# Side-chain substitutions in a nanobody against a bacterial dehydratase

The surface covered by the nanobody lay near the N-terminus of a putative bacterial pterin-4-alpha-carbinolamine dehydratase, running from a helix through a short loop into a strand. All structures and effects on binding described here were computed, and however reasonable they seem, none was measured.

Target sequence: MTALTNQQILEQLNSLKSWIYVNNSISKEFEFKDFIQAMAFVNSVALEAEKMDHHPDILIYGWNKVKINISTHSAGGVTEKDFQLAKKIEERIK

Starting nanobody sequence: QVQLVETGGGLVQPGGSLRLSCTASGFTFKDYNMTWYRQAPGKQRELVAVIAGSTSEGNYTDSVRGRFTISRDNTKNMVYLQMNSLKPEDTAVYYCNVGKNKSWGQGTQVTVSS

Here is the predicted structure of the unmutated complex.
């Protein structure tokens, strides 16, 4: 699996809703009504990550906020699999 | 339904500066990343810079990093491209766009002439 070039990352970011490229990862913060909604989202992301065998960094903080960071450590950067996970995460938002 | 209007182009000398503006409508502007593209005569349209919706973080191609700054004003539904240290190879029609939208604006011509 090969890390994407800067150009390829920018093209993929253009098609996503508010994801950014930072610290050699793609990242998005989500805000929910309350802690329970945030935890439900985290669990849905965890299930998707397990299905793909590709796991993001997940941080719940501030009671109702979730930060997701995705990268492919073995490739030393961002890969197509990271964007695939990002798209699956977006599909689980209600 | 998506409408994009680019302004601010012009003729400048190498080393000069220009500020491009893009007015966008027909979608929830603040929720989407916005992108500037450019197309030189006889070349394919290429991505220049992307700006995130909520964080206003900019990402750039290598050829413009350090010279161009993308910014946005979510209250006015506007995206900007500050272009400094302009070079003849920056000569192109510049366009803004969002997501996979296939409808392009007319663009704004930037000409850098020695």
């Amino acid at each position: 699996m090969t890390a994407l070039t800067n150009q390829q990352i920018l093209e993929q970011l253009n098609s996503l809703k508010s994801w950014i490229y930072v610290n050699n990862s793609i990242s998005k913060e989500f805000e929910f009504k309350d802690f329970i909604q945030a935890m439900a989202f985290v669990n849905s992301v965890a299930l998707e990550a397990e299905k793909m065998d590709h796991h993001p960094d997940i941080l719940i903080y501030g009671w109702n906020k979730v930060k997701i960071n995705i990268s492919t450590h073995s490739a030393g950067g961002v890969t197509e699999k990271d964007f695939q996970l990002a798209k699956k995460i977006e599909e689980r938002i209600k | 339904q998506v409408q994009l209007v680019e302004t601010g182009g012009g003729l400048v000398q190498p080393g000069g500066s220009l500020r491009l503006s893009c007015t966008a409508s027909g979608f929830t502007f603040k929720d989407y990343n916005m992108t500037w593209y450019r197309q030189a005569p006889g070349k394919q349209r290429e991505l220049v810079a992307v700006i995130a919706g909520s964080t206003s973080e900019g990402n750039y191609t290598d050829s413009v990093r350090g010279r161009f700054t993308i910014s946005r004003d979510n209250t006015k539904n506007m995206v900007y491209l500050q272009m400094n240290s302009l070079k003849p190879e920056d000569t192109a029609v510049y366009y803004c766009n969002v997501g996979k939208n296939k409808s392009w604006g007319q663009g704004t011509q930037v000409t850098v002439s020695s």

Residues are numbered sequentially along each chain, not by an antibody scheme. Each round introduced substitutions into the parent, meaning the best nanobody up to that point.

## Round 1: Y32H and N97S

With Y32H in CDR1 and N97S in CDR3, predicted affinity fell. Y32 had rested against the target's loop residue K17, while N97 only grazed target N14. The variant could not be placed reliably on the target, so neither substitution could be singled out.

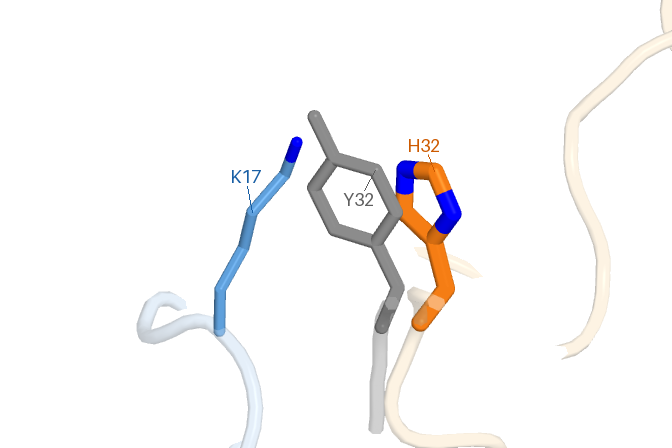
Y32H beside target K17, with the old side chain gray, the new one orange and target residues blue. Dashes in these pictures mark polar contacts in a single prediction; some don't hold up in repeat predictions, and the text doesn't count them.

## Round 2: Y32F and N33R

The CDR1 pair Y32F and N33R sent computed binding down. N33 had hydrogen-bonded to the target backbone at L13, S18 and W19. Phenylalanine retains an aromatic ring, whereas arginine may be too long to replace a compact amide, but no dependable pose emerged to test this reading.

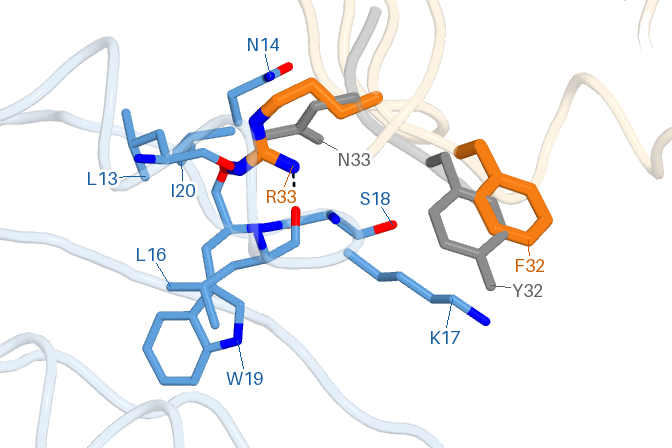
N33R and Y32F with target L13, N14 and the stretch from L16 to I20.

## Round 3: K30R

K30R, also in CDR1, left predicted affinity about level, and the parent was retained. The lysine had only brushed target S18, so exchanging one positive side chain for another plausibly mattered little, although the variant's placement was uncertain.

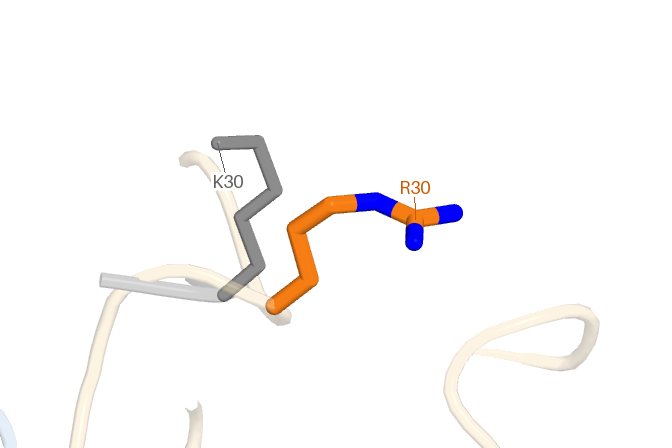
K30R, with no target residue near enough to be drawn.

## Round 4: Y32G

Computed binding went down with Y32G alone. Glycine removes the ring that lay against target K17 and makes the backbone more flexible. Either effect could have contributed, and the model offered no trustworthy pose to distinguish them.

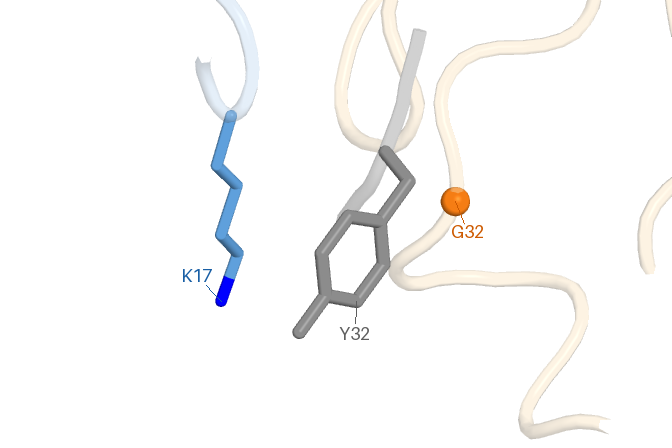
Y32G next to target K17.

## Round 5: Y32R and N59T

When Y32R was combined with N59T in CDR2, predicted affinity fell. N59 had lain against target L10 and Y21 and hydrogen-bonded to the Y21 backbone. Threonine may not reach that backbone, and arginine would bring positive charge near target K17, but the pose was too uncertain to support either explanation.

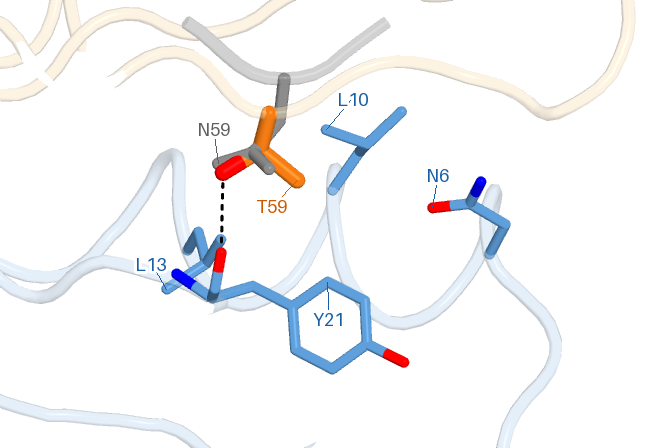
N59T among target N6, L10, L13 and Y21.

## Round 6: N33Y and T35V

N33Y and T35V, both in CDR1, lowered computed binding. Tyrosine replaced the amide that bonded to the target backbone, and valine lacks the hydroxyl with which T35 had bonded to target N14. Lost polar pairing was a likely cause, though no reliable complex was obtained.

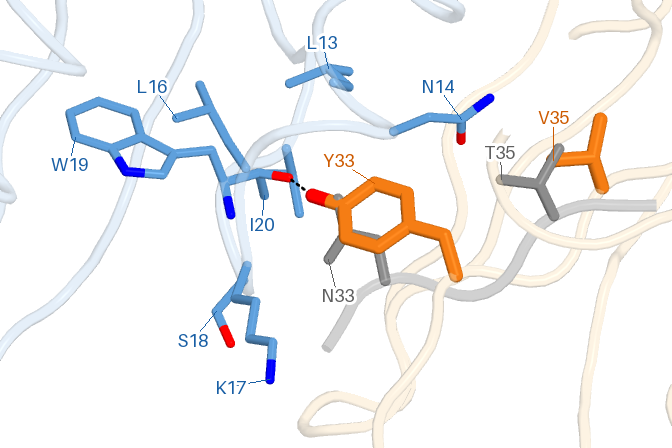
N33Y and T35V with target L13, N14 and the stretch from L16 to I20.

## Round 7: G53L and S54L

Predicted affinity fell on introducing G53L and S54L into CDR2. Both original residues had only skimmed target S18. Adjacent leucines might have crowded this polar spot or reshaped the CDR, but the variant's position remained unresolved.

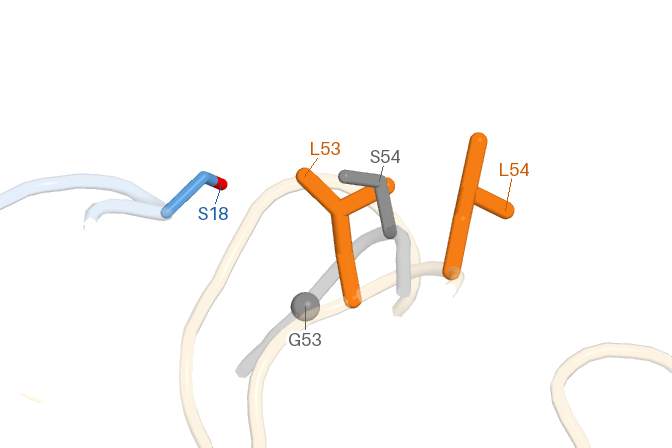
G53L and S54L near target S18.

## Round 8: A52G and G99F

With A52G in CDR2 and G99F in CDR3, computed binding went up sharply, and this variant became the parent. G99 had hydrogen-bonded through its backbone to target N14. The phenylalanine instead lay across target S15, L16 and K17, where a broad ring could plausibly cover the end of the helix. Position 52, stripped of its methyl group, kept only a marginal contact with target I20.

Elsewhere, binder T55 met target I20 and binder E57 met V22. N33 gained a backbone-to-backbone hydrogen bond with target K17 while losing its bonds to L13 and S18, and binder D31 also lost its bond to S18. This round could not divide the credit between the substitutions.

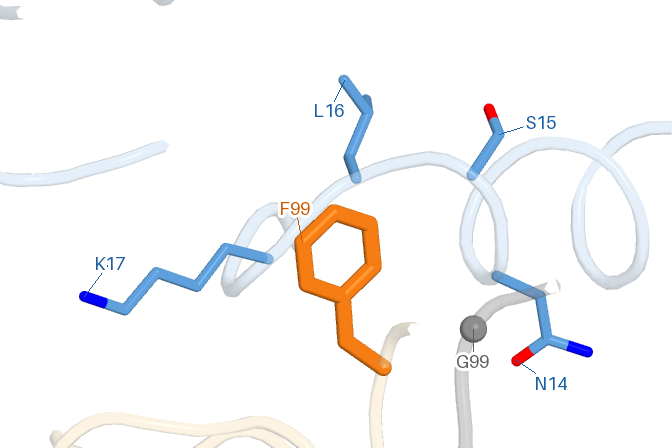
G99F with target N14, S15, L16 and K17.

## Round 9: T55I and N59S

The CDR2 substitutions T55I and N59S caused a large fall in predicted affinity. T55 had been resting on target I20, and N59 on L10 and Y21. Isoleucine would seem compatible with I20, while serine might fall short of Y21, but without a credible pose their roles stayed unclear.

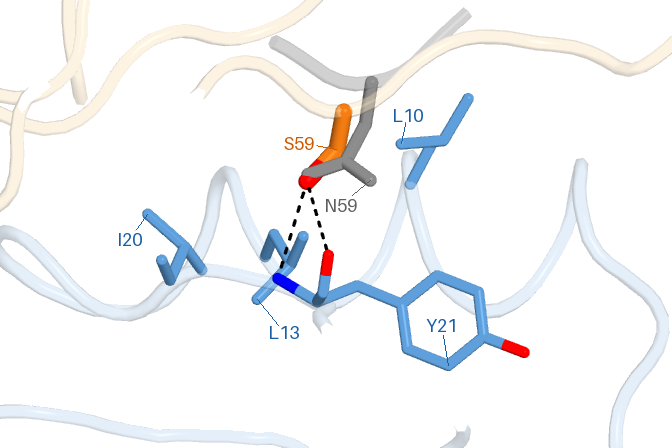
N59S with target L10, L13, I20 and Y21.

## Round 10: G53P

G53P raised predicted affinity and was carried forward. The glycine had made no persistent contact in the parent, whereas proline settled against target S18. Its compact ring may also have stiffened CDR2 in a suitable shape. The gain came even though binder E57 lost contact with target I20 and V22.

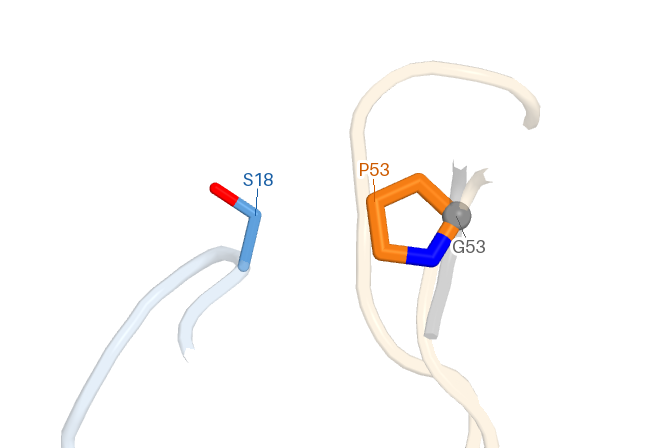
G53P beside target S18.

## Round 11: G58A

Computed binding was essentially unchanged by G58A in CDR2, so the substitution was set aside. Neither glycine nor alanine engaged the target consistently. The neighboring E57 regained contact with target I20, to no evident benefit.

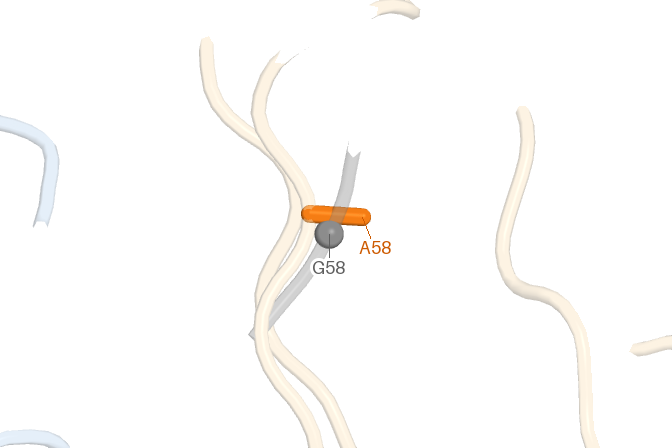
G58A, with no target residue within drawing range.

## Round 12: N33L and F99Y

Together, N33L and F99Y drove computed binding far down. In the parent, N33 touched target S18 and hydrogen-bonded to the backbone at K17 and W19, while F99 covered S15 to K17. Leucine cannot form side-chain hydrogen bonds, and tyrosine adds a hydroxyl that needs room and a partner. Either could have been responsible, and no firm pose was found.

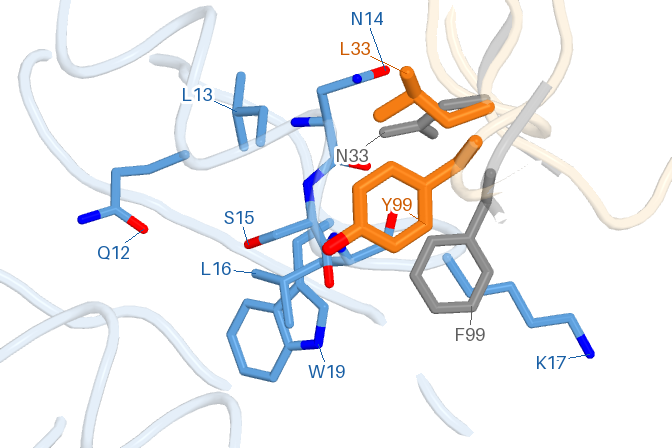
F99Y and N33L, superimposed on the parent's pose, with target Q12 to K17 and W19.

## Round 13: E57V and G58A

Predicted affinity rose with E57V and G58A, giving a new parent. E57 had lacked a stable contact, but valine sat against target I20, a natural pairing of branched hydrophobic side chains. A58 remained clear of the target. Because G58A alone had been neutral in the same parent, the valine probably supplied the gain.

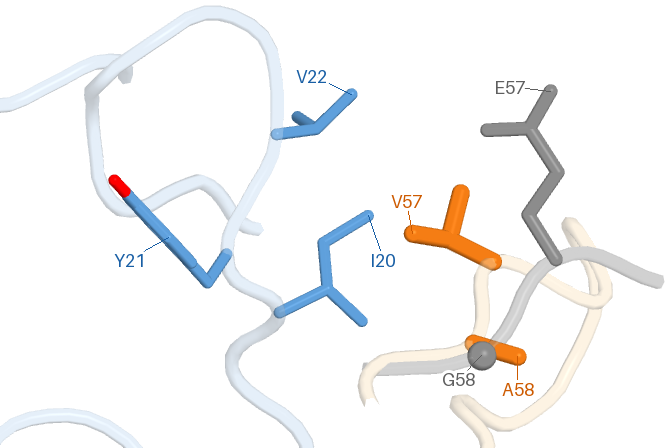
E57V and G58A with target I20, Y21 and V22.

## Round 14: N59S

N59S, now on its own, brought computed binding down. Serine still touched target L10 but lost both the packing against Y21 and the hydrogen bond to its backbone. The longer reach of asparagine therefore appeared to link the target's helix and strand, a reading consistent with rounds 5 and 9.

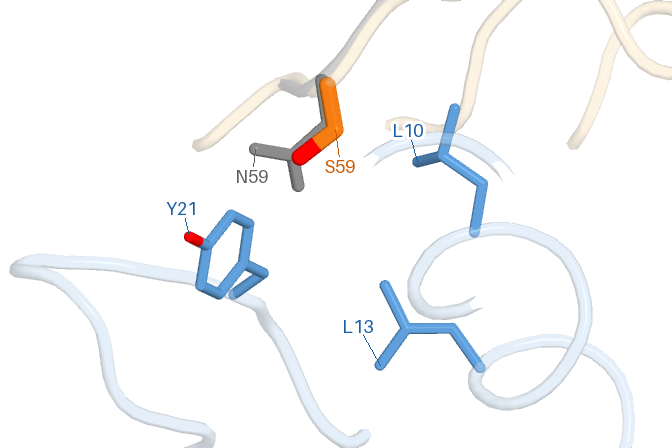
N59S with target L10, L13 and Y21.

## Round 15: N33D and F99Y

Pairing N33D with F99Y made predicted affinity fall steeply, and the complex could not be modelled with confidence. Aspartate resembles asparagine in shape but cannot donate a side-chain hydrogen bond to a backbone carbonyl. Since F99Y was shared with round 12, however, a poor fit of tyrosine over target S15 to K17 could equally explain both results.

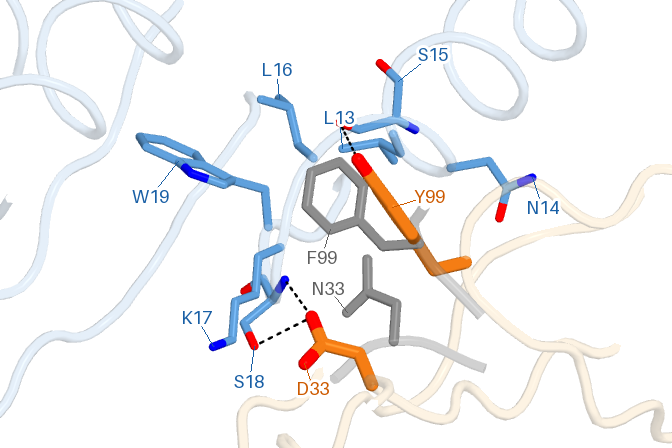
F99Y and N33D with the target stretch from L13 to W19.

## Round 16: F99L

Under F99L, computed binding went down. Leucine kept the contact with target L16 but lost S15 and K17, and a new contact between binder K100 and target N14 did not compensate. Hydrophobicity alone seemed insufficient here, suggesting that the breadth of the phenyl ring mattered.

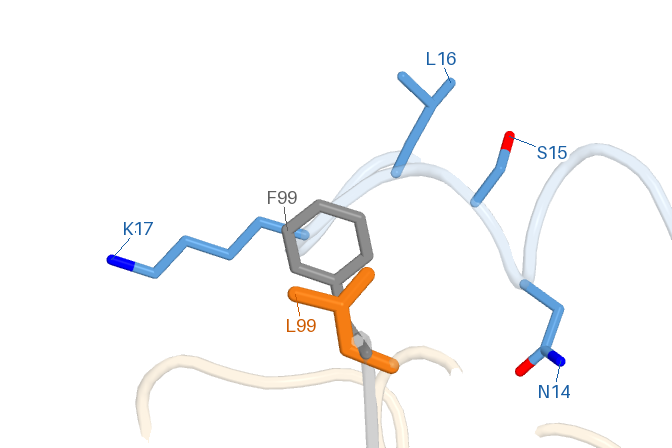
F99L with target N14, S15, L16 and K17.

## The resulting design and the target's preferences

The best design was that of round 13, carrying A52G, G53P, E57V, G58A and G99F. Its predicted affinity was far above that of the starting nanobody, and its interface was modelled with confidence.

Final nanobody sequence: QVQLVETGGGLVQPGGSLRLSCTASGFTFKDYNMTWYRQAPGKQRELVAVIGPSTSVANYTDSVRGRFTISRDNTKNMVYLQMNSLKPEDTAVYYCNVFKNKSWGQGTQVTVSS

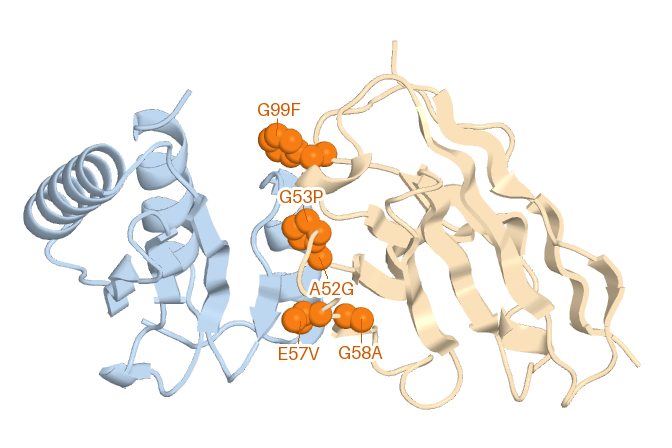
The whole final complex, with the target pale blue, the binder pale orange and side chains that differ from the start shown as orange spheres.

The predictions favored phenylalanine at binder position 99 over target S15 to K17, a compact proline at 53 against S18, and a small hydrophobic residue at 57 against I20. They also favored keeping the asparagines that bonded to the target backbone, N59 at Y21 and N33 at the loop, although N33 was never changed alone. Y32 supplied a ring against target K17. Framework residues, never varied, held the helix: Y37 bonded to target N14, Y60 and D62 bonded to N6, and L47 rested on L10.

The clearest choices to avoid were glycine at 32, serine at 59 and leucine at 99, each of which lowered computed binding by itself. Replacements of N33, tyrosine at 99 and leucines at 53 and 54 were disfavored too, but only in combinations that left their individual effects unknown.